# A nanobody against ribosomal protein bS20, residue by residue

The target is small ribosomal subunit protein bS20 from Gammaproteobacteria.

Target sequence: MANTAQARKRVRQADTRRLRNMSQNSSMRTIIKKFNKMIESNMIKEAKEFFTDVVKKVDTMVTKKLIHLNRASRLKSRLSKKLAAHSSK

Starting nanobody, numbered sequentially along the chain: QVQLQESGGGLVQAGGSLRLSCVASGRTEDLDLRVWFRQAPGKERKFVAAIDDEDGYVAESVKGRFTISRDNAKNTVHLQMNSLKPEDTAVYYCHSTDSKEKKGYWGKGTQVTVSS

The two are predicted to dock like this:
């Protein structure tokens, strides 16, 4: 019956979307953790190069509507300040 | 004190695969963050992938094609590169961080060339 096939498709699509959203959030947390480890280990030049990828990931999360623009802005600002503070030392 | 050696580079046709390895030797017990960077001719060095004791991350430009993994028993980090493209042509450098000494180490690099 078409309703049964449509229901199975909707469940598959919802599960795929849920797993993708969870993976995207986990990926953002992971890249930020790696960035922080670089800074904490005094790998500032490497962290500056990596920061470009961090910003890209955070901006992608906003584009995909997985985080709000205000949260992304606060996060990028916090990470940028951390990088700047270690760079001047 | 810590030495890193990359291997597994070479010439491969587009669509092919290569597996890079980075072996650490010396005082390796406090190595934590392990990273791959690459540098194409005339370009700045770029991040490719990183792994620590919990998980790994690959750059968005190689997501779905590259996988980072580690074998702690051999002090080795691997970069599995699938579906290679000419733009992946670069020297690939291994970097590792000693979390106790707060010091980073670089390998000498291995050339990867992807022909069309």
């Amino acid at each position: 019956m078409a309703n049964t096939a449509q229901a199975r498709k909707r469940v598959r699509q919802a599960d795929t979307r849920r797993l993708r959203n969870m993976s995207q959030n986990s990926s953002m947390r992971t890249i930020i953790k790696k960035f922080n480890k670089m800074i904490e280990s005094n790998m500032i030049k490497e962290a500056k190069e990596f920061f470009t990828d961090v910003v890209k990931k955070v901006d992608t999360m906003v584009t995909k509507k997985l985080i709000h623009l205000n949260r992304a802005s606060r996060l990028k600002s916090r990470l940028s300040k951390k990088l700047a503070a270690h760079s001047s030392k | 004190q810590v030495q890193l050696q990359e291997s597994g580079g070479g010439l491969v046709q587009a669509g092919g695969s290569l597996r890079l390895s980075c072996v650490a030797s010396g005082r390796t017990e406090d190595l934590d963050l392990r990273v791959w960077f690459r540098q194409a001719p005339g370009k700045e060095r770029k991040f490719v992938a990183a792994i620590d004791d919990e998980d790994g991350y690959v750059a968005e430009s190689v997501k779905g094609r590259f996988t980072i993994s580690r074998d702690n028993a051999k002090n080795t980090v691997h970069l599995q590169m699938n579906s290679l493209k000419p733009e992946d042509t670069a020297v690939y450098y291994c970097h590792s961080t000693d979390s106790k000494e707060k010091k980073g180490y670089w390998g000498k690099g291995t050339q990867v060339t992807v022909s069309s």

All structures and binding effects described here come from computation, not from measurement.

## The CDR2 region

The first mutant is Y57S, which replaces a binder tyrosine lying against the target's Ser27 and Ile31. Compared with the starting design, predicted binding is far weaker. The mutant has no reliable modelled position on the target, so its contacts are unknown. Serine is probably too short to cover this helical surface, and Tyr57 stays.

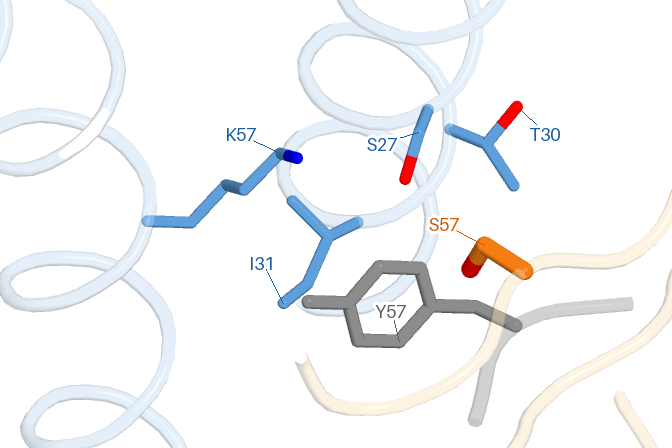
Y57S near target Ser27, Thr30, Ile31 and Lys57, with the old side chain in gray, the new one in orange and target residues in blue. Each close-up shows one of several predicted models, with close polar atoms joined by dashes; the description keeps to bonds found in a majority of the models.

E54D shortens the binder's Glu54, which forms a salt bridge with target Lys33. If you make this replacement, predicted binding goes down sharply, and no dependable complex emerges. Aspartate keeps the charge but has one methylene group fewer, so reach may be the problem. Even a conservative replacement changes geometry.

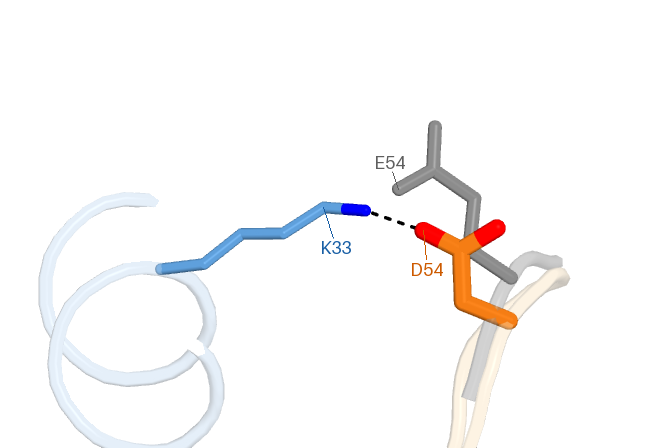
E54D beside target Lys33.

A59G removes the methyl group of binder Ala59, which only grazes target Asp53. This mutant is predicted to be about as good a binder as the starting design. Gly59 grazes the same residue, suggesting that the methyl contributes little. The replacement is not kept.

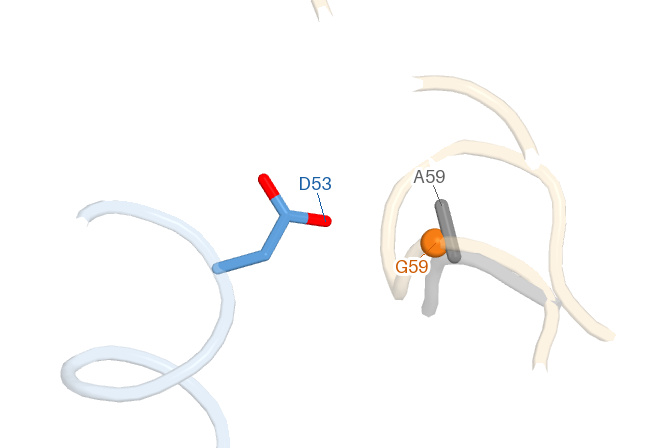
A59G beside target Asp53.

## CDR3 and CDR1

S99Y puts an aromatic ring in CDR3, where the binder's Ser99 lightly brushes target Ser41. Judged against the starting design, the mutant's predicted hold is far looser. Its placement is uncertain, and so faint an original contact does not explain the loss. There may simply be no room for tyrosine.

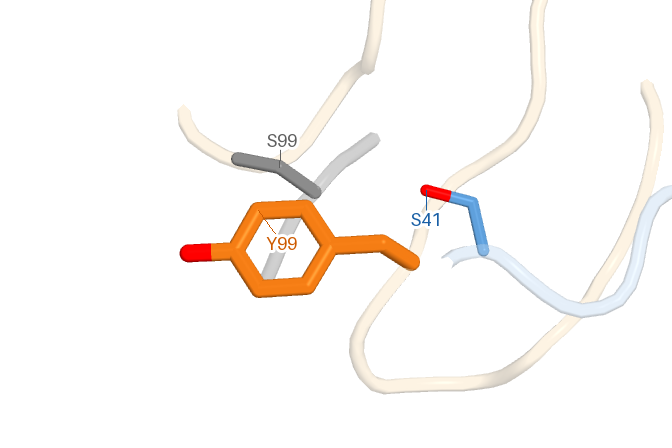
S99Y, overlaid on the earlier design's pose, near target Ser41.

L33R changes a CDR1 leucine that rests against target Lys34 and Met38. Placed in the starting design, it shifts predicted binding very unfavorably, leaving no credible bound arrangement. Leucine suits methionine and the hydrocarbon stem of lysine, whereas arginine likely brings an unwelcome positive charge to a lysine-rich helix.

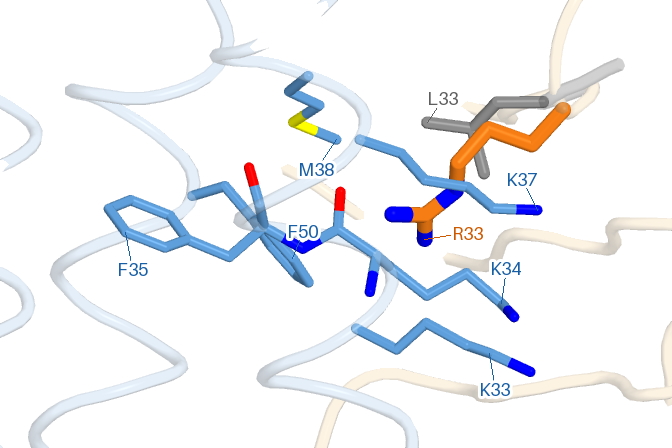
L33R, overlaid on the earlier design's pose, with target residues including Lys34, Lys37 and Met38.

T97V exchanges a hydroxyl for a methyl on CDR3's Thr97, which sits just within reach of target Ser41 and Met43. The change is predicted to help binding. Val97 now packs against Met43. Elsewhere, binder Arg45 gains packing with target Glu49, while binder His95 loses its contact with Met43. Valine and threonine are similar in size, so the gain plausibly comes from offering methionine a nonpolar partner. This mutant becomes the best design so far.

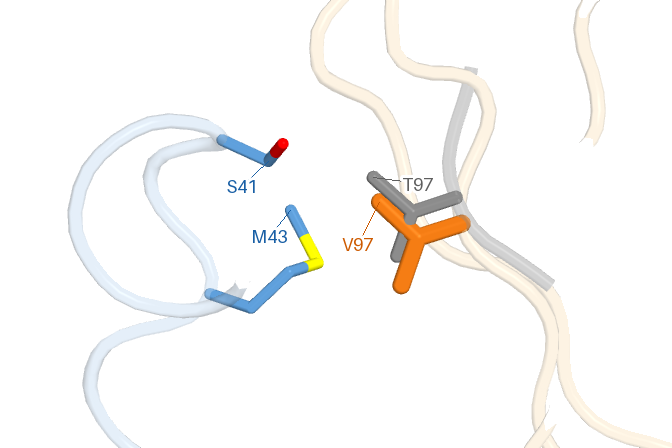
T97V beside target Ser41 and Met43.

D32I replaces CDR1's Asp32, the salt-bridge partner of target Lys37. Against the best design so far, computed binding is much weaker, and the binder cannot be placed with confidence. Isoleucine cannot pair with a lysine's charge, which probably accounts for the loss.

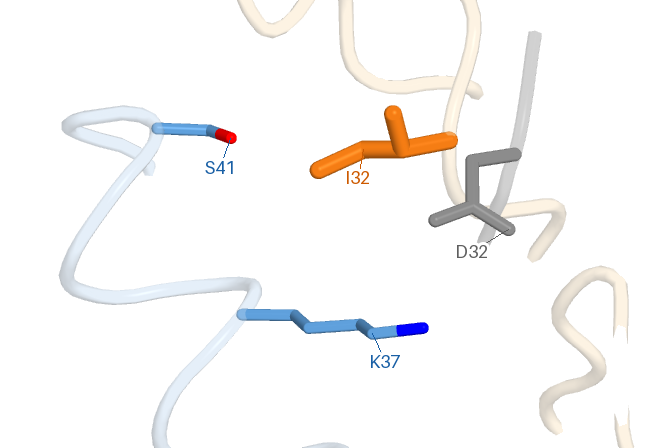
D32I beside target Lys37 and Ser41.

V97I adds one carbon to the binder's Val97, which leans on target Met43. Make this replacement and predicted binding goes up. Ile97 reaches both Met38 and Met43 of the target, although binder Tyr57 loses its packing with target Ser27. The larger side chain seems to fill the space by the two methionines better, and it is carried forward.

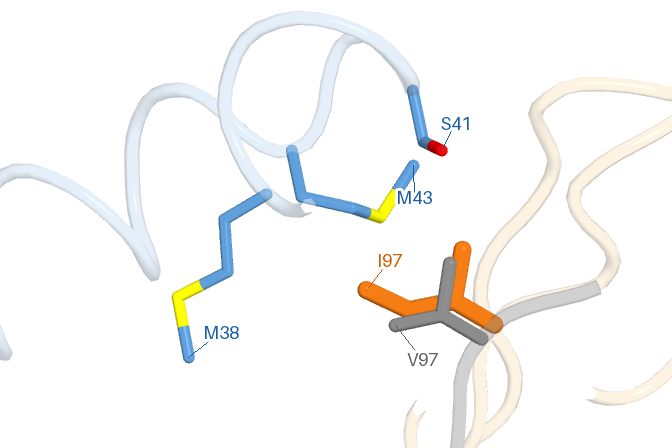
V97I among target Met38, Ser41 and Met43.

D32I is now made in the Ile97 design, where binder Asp32 still pairs with target Lys37. The mutant is expected to be a far worse binder than the best design so far, again without a trustworthy complex. Better packing in CDR3 apparently cannot make up for losing this aspartate.

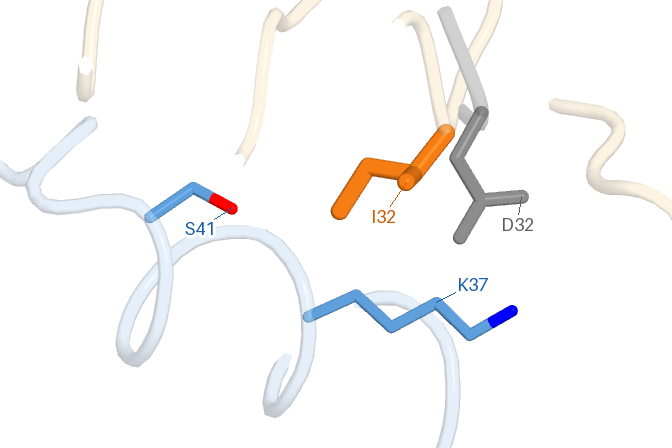
D32I with target Lys37 and Ser41.

## Across the binding loops

D55G strips the side chain from CDR2's Asp55. That residue touches and hydrogen-bonds to target Thr30, forms salt bridges with target Lys33 and Lys34, and makes a backbone hydrogen bond to Lys34. Judged against the best design so far, the modelled hold is neither clearly firmer nor looser. Gly55 keeps only the backbone bond, and binder Phe37 gains contact with target Glu49. The lost interactions may have been worth little, perhaps because water competes for the same groups. Asp55 is retained at this step.

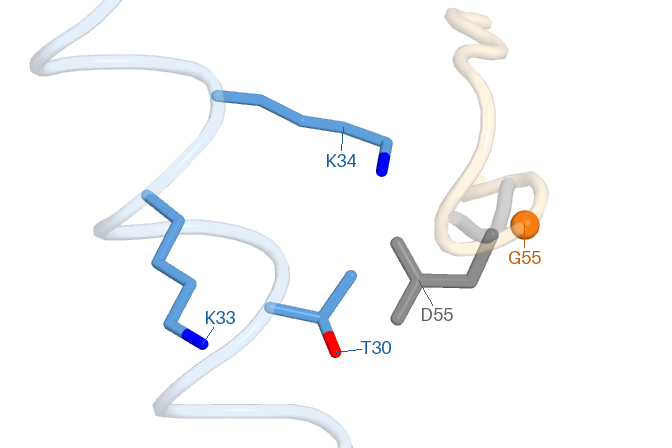
D55G beside target Thr30, Lys33 and Lys34.

K103I replaces a CDR3 lysine that skims target Ser41 and Met43. Placed in the best design so far, it leaves predicted binding about where it was. Ile103 only skims Met43, while binder Glu60 gains packing with target Lys57. The position seems too peripheral to reward a hydrophobic residue, and the replacement is not adopted.

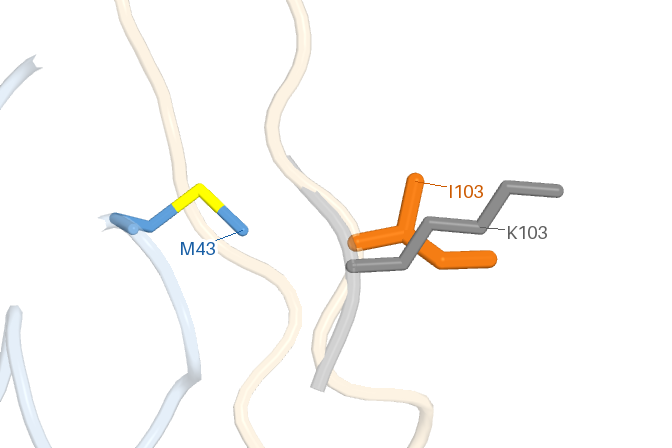
K103I beside target Met43.

V35Q puts a longer, polar side chain in place of binder Val35, which sits against target Met38. The change is predicted to hurt binding badly, with no well-defined complex to inspect. Glutamine may crowd this nonpolar contact or bury its amide without a hydrogen-bond partner.

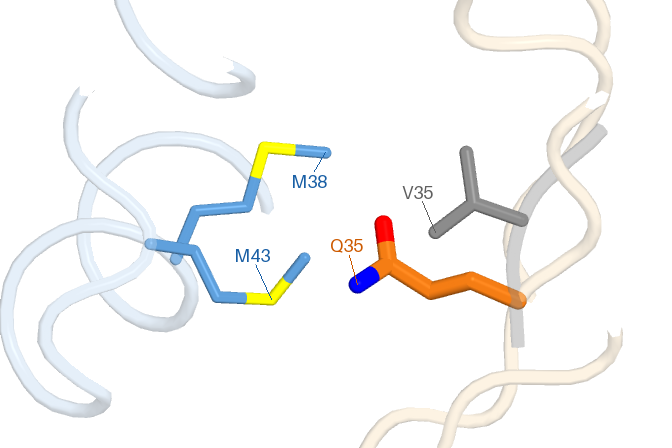
V35Q near target Met38 and Met43.

## CDR2 and the base of CDR3

D52Y replaces the binder's Asp52, which forms salt bridges with target Lys33, Lys34 and Lys37. Next to the best design so far, predicted binding is far weaker, and the mutant's position is unresolved. Lost charge, added bulk or both could be responsible.

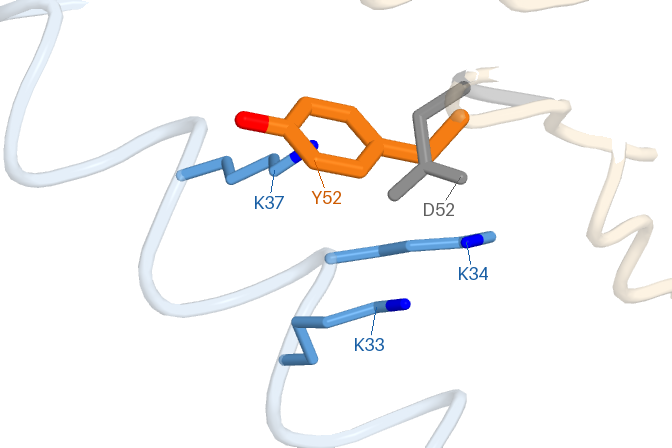
D52Y, overlaid on the earlier design's pose, among target Lys33, Lys34 and Lys37.

D55G+Y57E+H95F changes three binder residues together. Beforehand, Asp55 engages target Thr30, Lys33 and Lys34, Tyr57 lies against target Thr30, Ile31 and Lys34, and His95 rests on target Glu46. If you make all three replacements, predicted binding goes up, and this mutant becomes the best design so far.

Gly55 retains the backbone bond to target Lys34. Glu57 hydrogen-bonds to target Ser27 and packs against it, Thr30 and Ile31, so it may supply the reach that serine lacks. Phe95 contacts target Met43 as well as Glu46, plausibly extending the nonpolar patch. The binder's Ala50 and Asp52 also gain packing with target Lys34, and its Ile97 with target Ser41. D55G alone is predicted to be roughly neutral, but the other two are not tried separately, so no single replacement can take the credit.

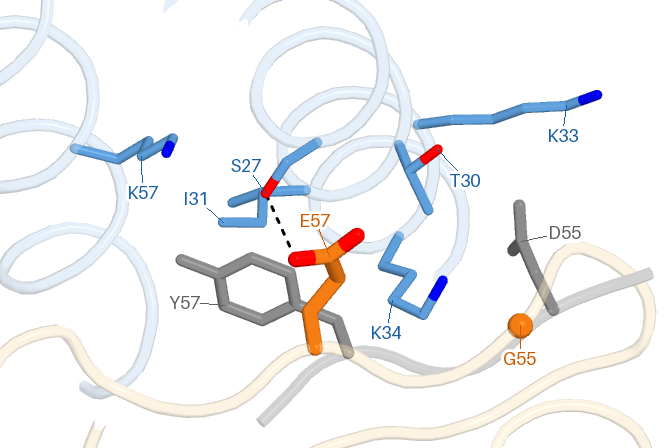
Y57E+D55G with target residues including Ser27, Thr30, Ile31 and Lys34.

D52I alters binder Asp52, which now packs against target Lys34 and pairs with the charges of Lys34 and Lys37. This mutant is computed to be a much worse binder than the best design so far, and it yields no reliable contacts. Both an aromatic and an aliphatic replacement fare poorly here, suggesting that the lysines favor a small, acidic partner.

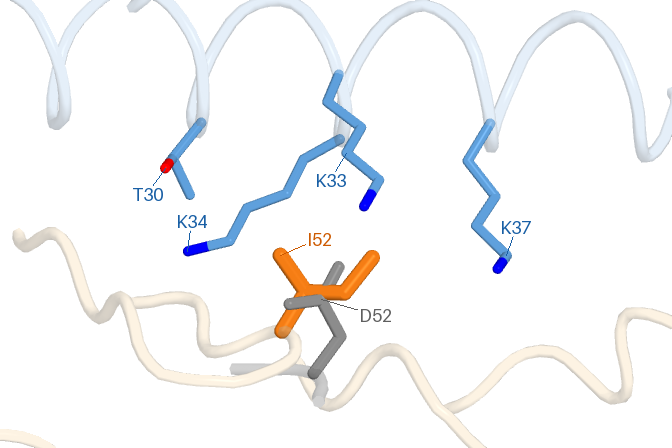
D52I near target Thr30, Lys33, Lys34 and Lys37.

E54Q removes the charge from binder Glu54, now salt-bridged to target Arg29 and Lys33. Judged against the best design so far, the predicted hold is about equally firm. Gln54 loses both bridges but packs against Lys33. Read alongside E54D, though that was made in an earlier design, this suggests that length matters more than charge here. Glu54 stays.

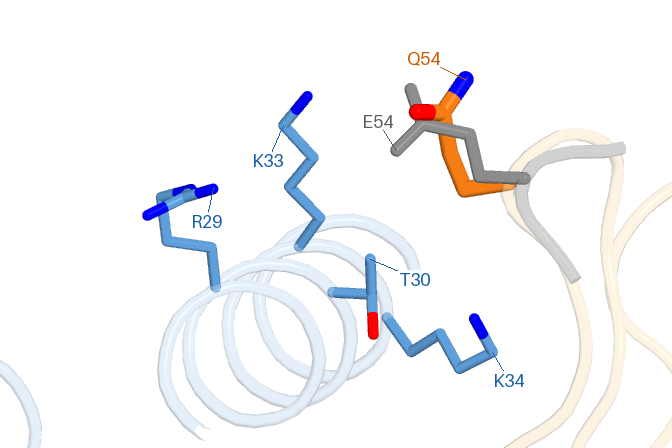
E54Q near target Arg29, Thr30, Lys33 and Lys34.

## The whole interface

The best design overall carries D55G+Y57E+H95F+T97I and is predicted to bind far better than the starting nanobody, with a confidently modelled interface.

Final sequence: QVQLQESGGGLVQAGGSLRLSCVASGRTEDLDLRVWFRQAPGKERKFVAAIDDEGGEVAESVKGRFTISRDNAKNTVHLQMNSLKPEDTAVYYCFSIDSKEKKGYWGKGTQVTVSS

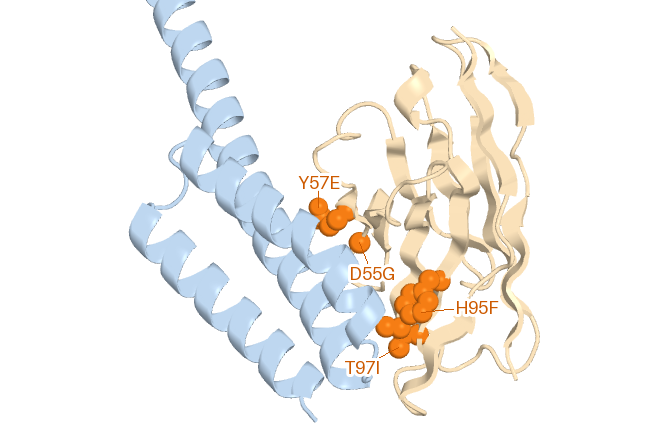
The final complex, with the target in pale blue, the binder in pale orange and side chains that differ from the start as orange spheres.

The predictions favor a binder that meets the target's lysines with acidic residues and its methionines with nonpolar ones. Binder Asp32 and Asp52 between them pair with target Lys34 and Lys37. Binder Leu33, Val35, Phe95 and Ile97 cover target Met38 and Met43, with isoleucine preferred to valine, and valine to threonine, at position 97. Binder positions 54 and 57 appear to need reach: glutamate or glutamine at 54, and at 57 tyrosine or, with its accompanying replacements, glutamate. The framework's Phe37, Arg45, Phe47 and Trp106 meet the target helix from Glu46 to Asp53, though no mutant tests them.

Binder positions 55, 59 and 103 tolerate the replacements tried. The predictions argue against shortening residue 54 or 57, trading Asp32 or Asp52 for a bulkier uncharged residue, putting a long polar or charged side chain at 33 or 35, and adding a large ring at 99.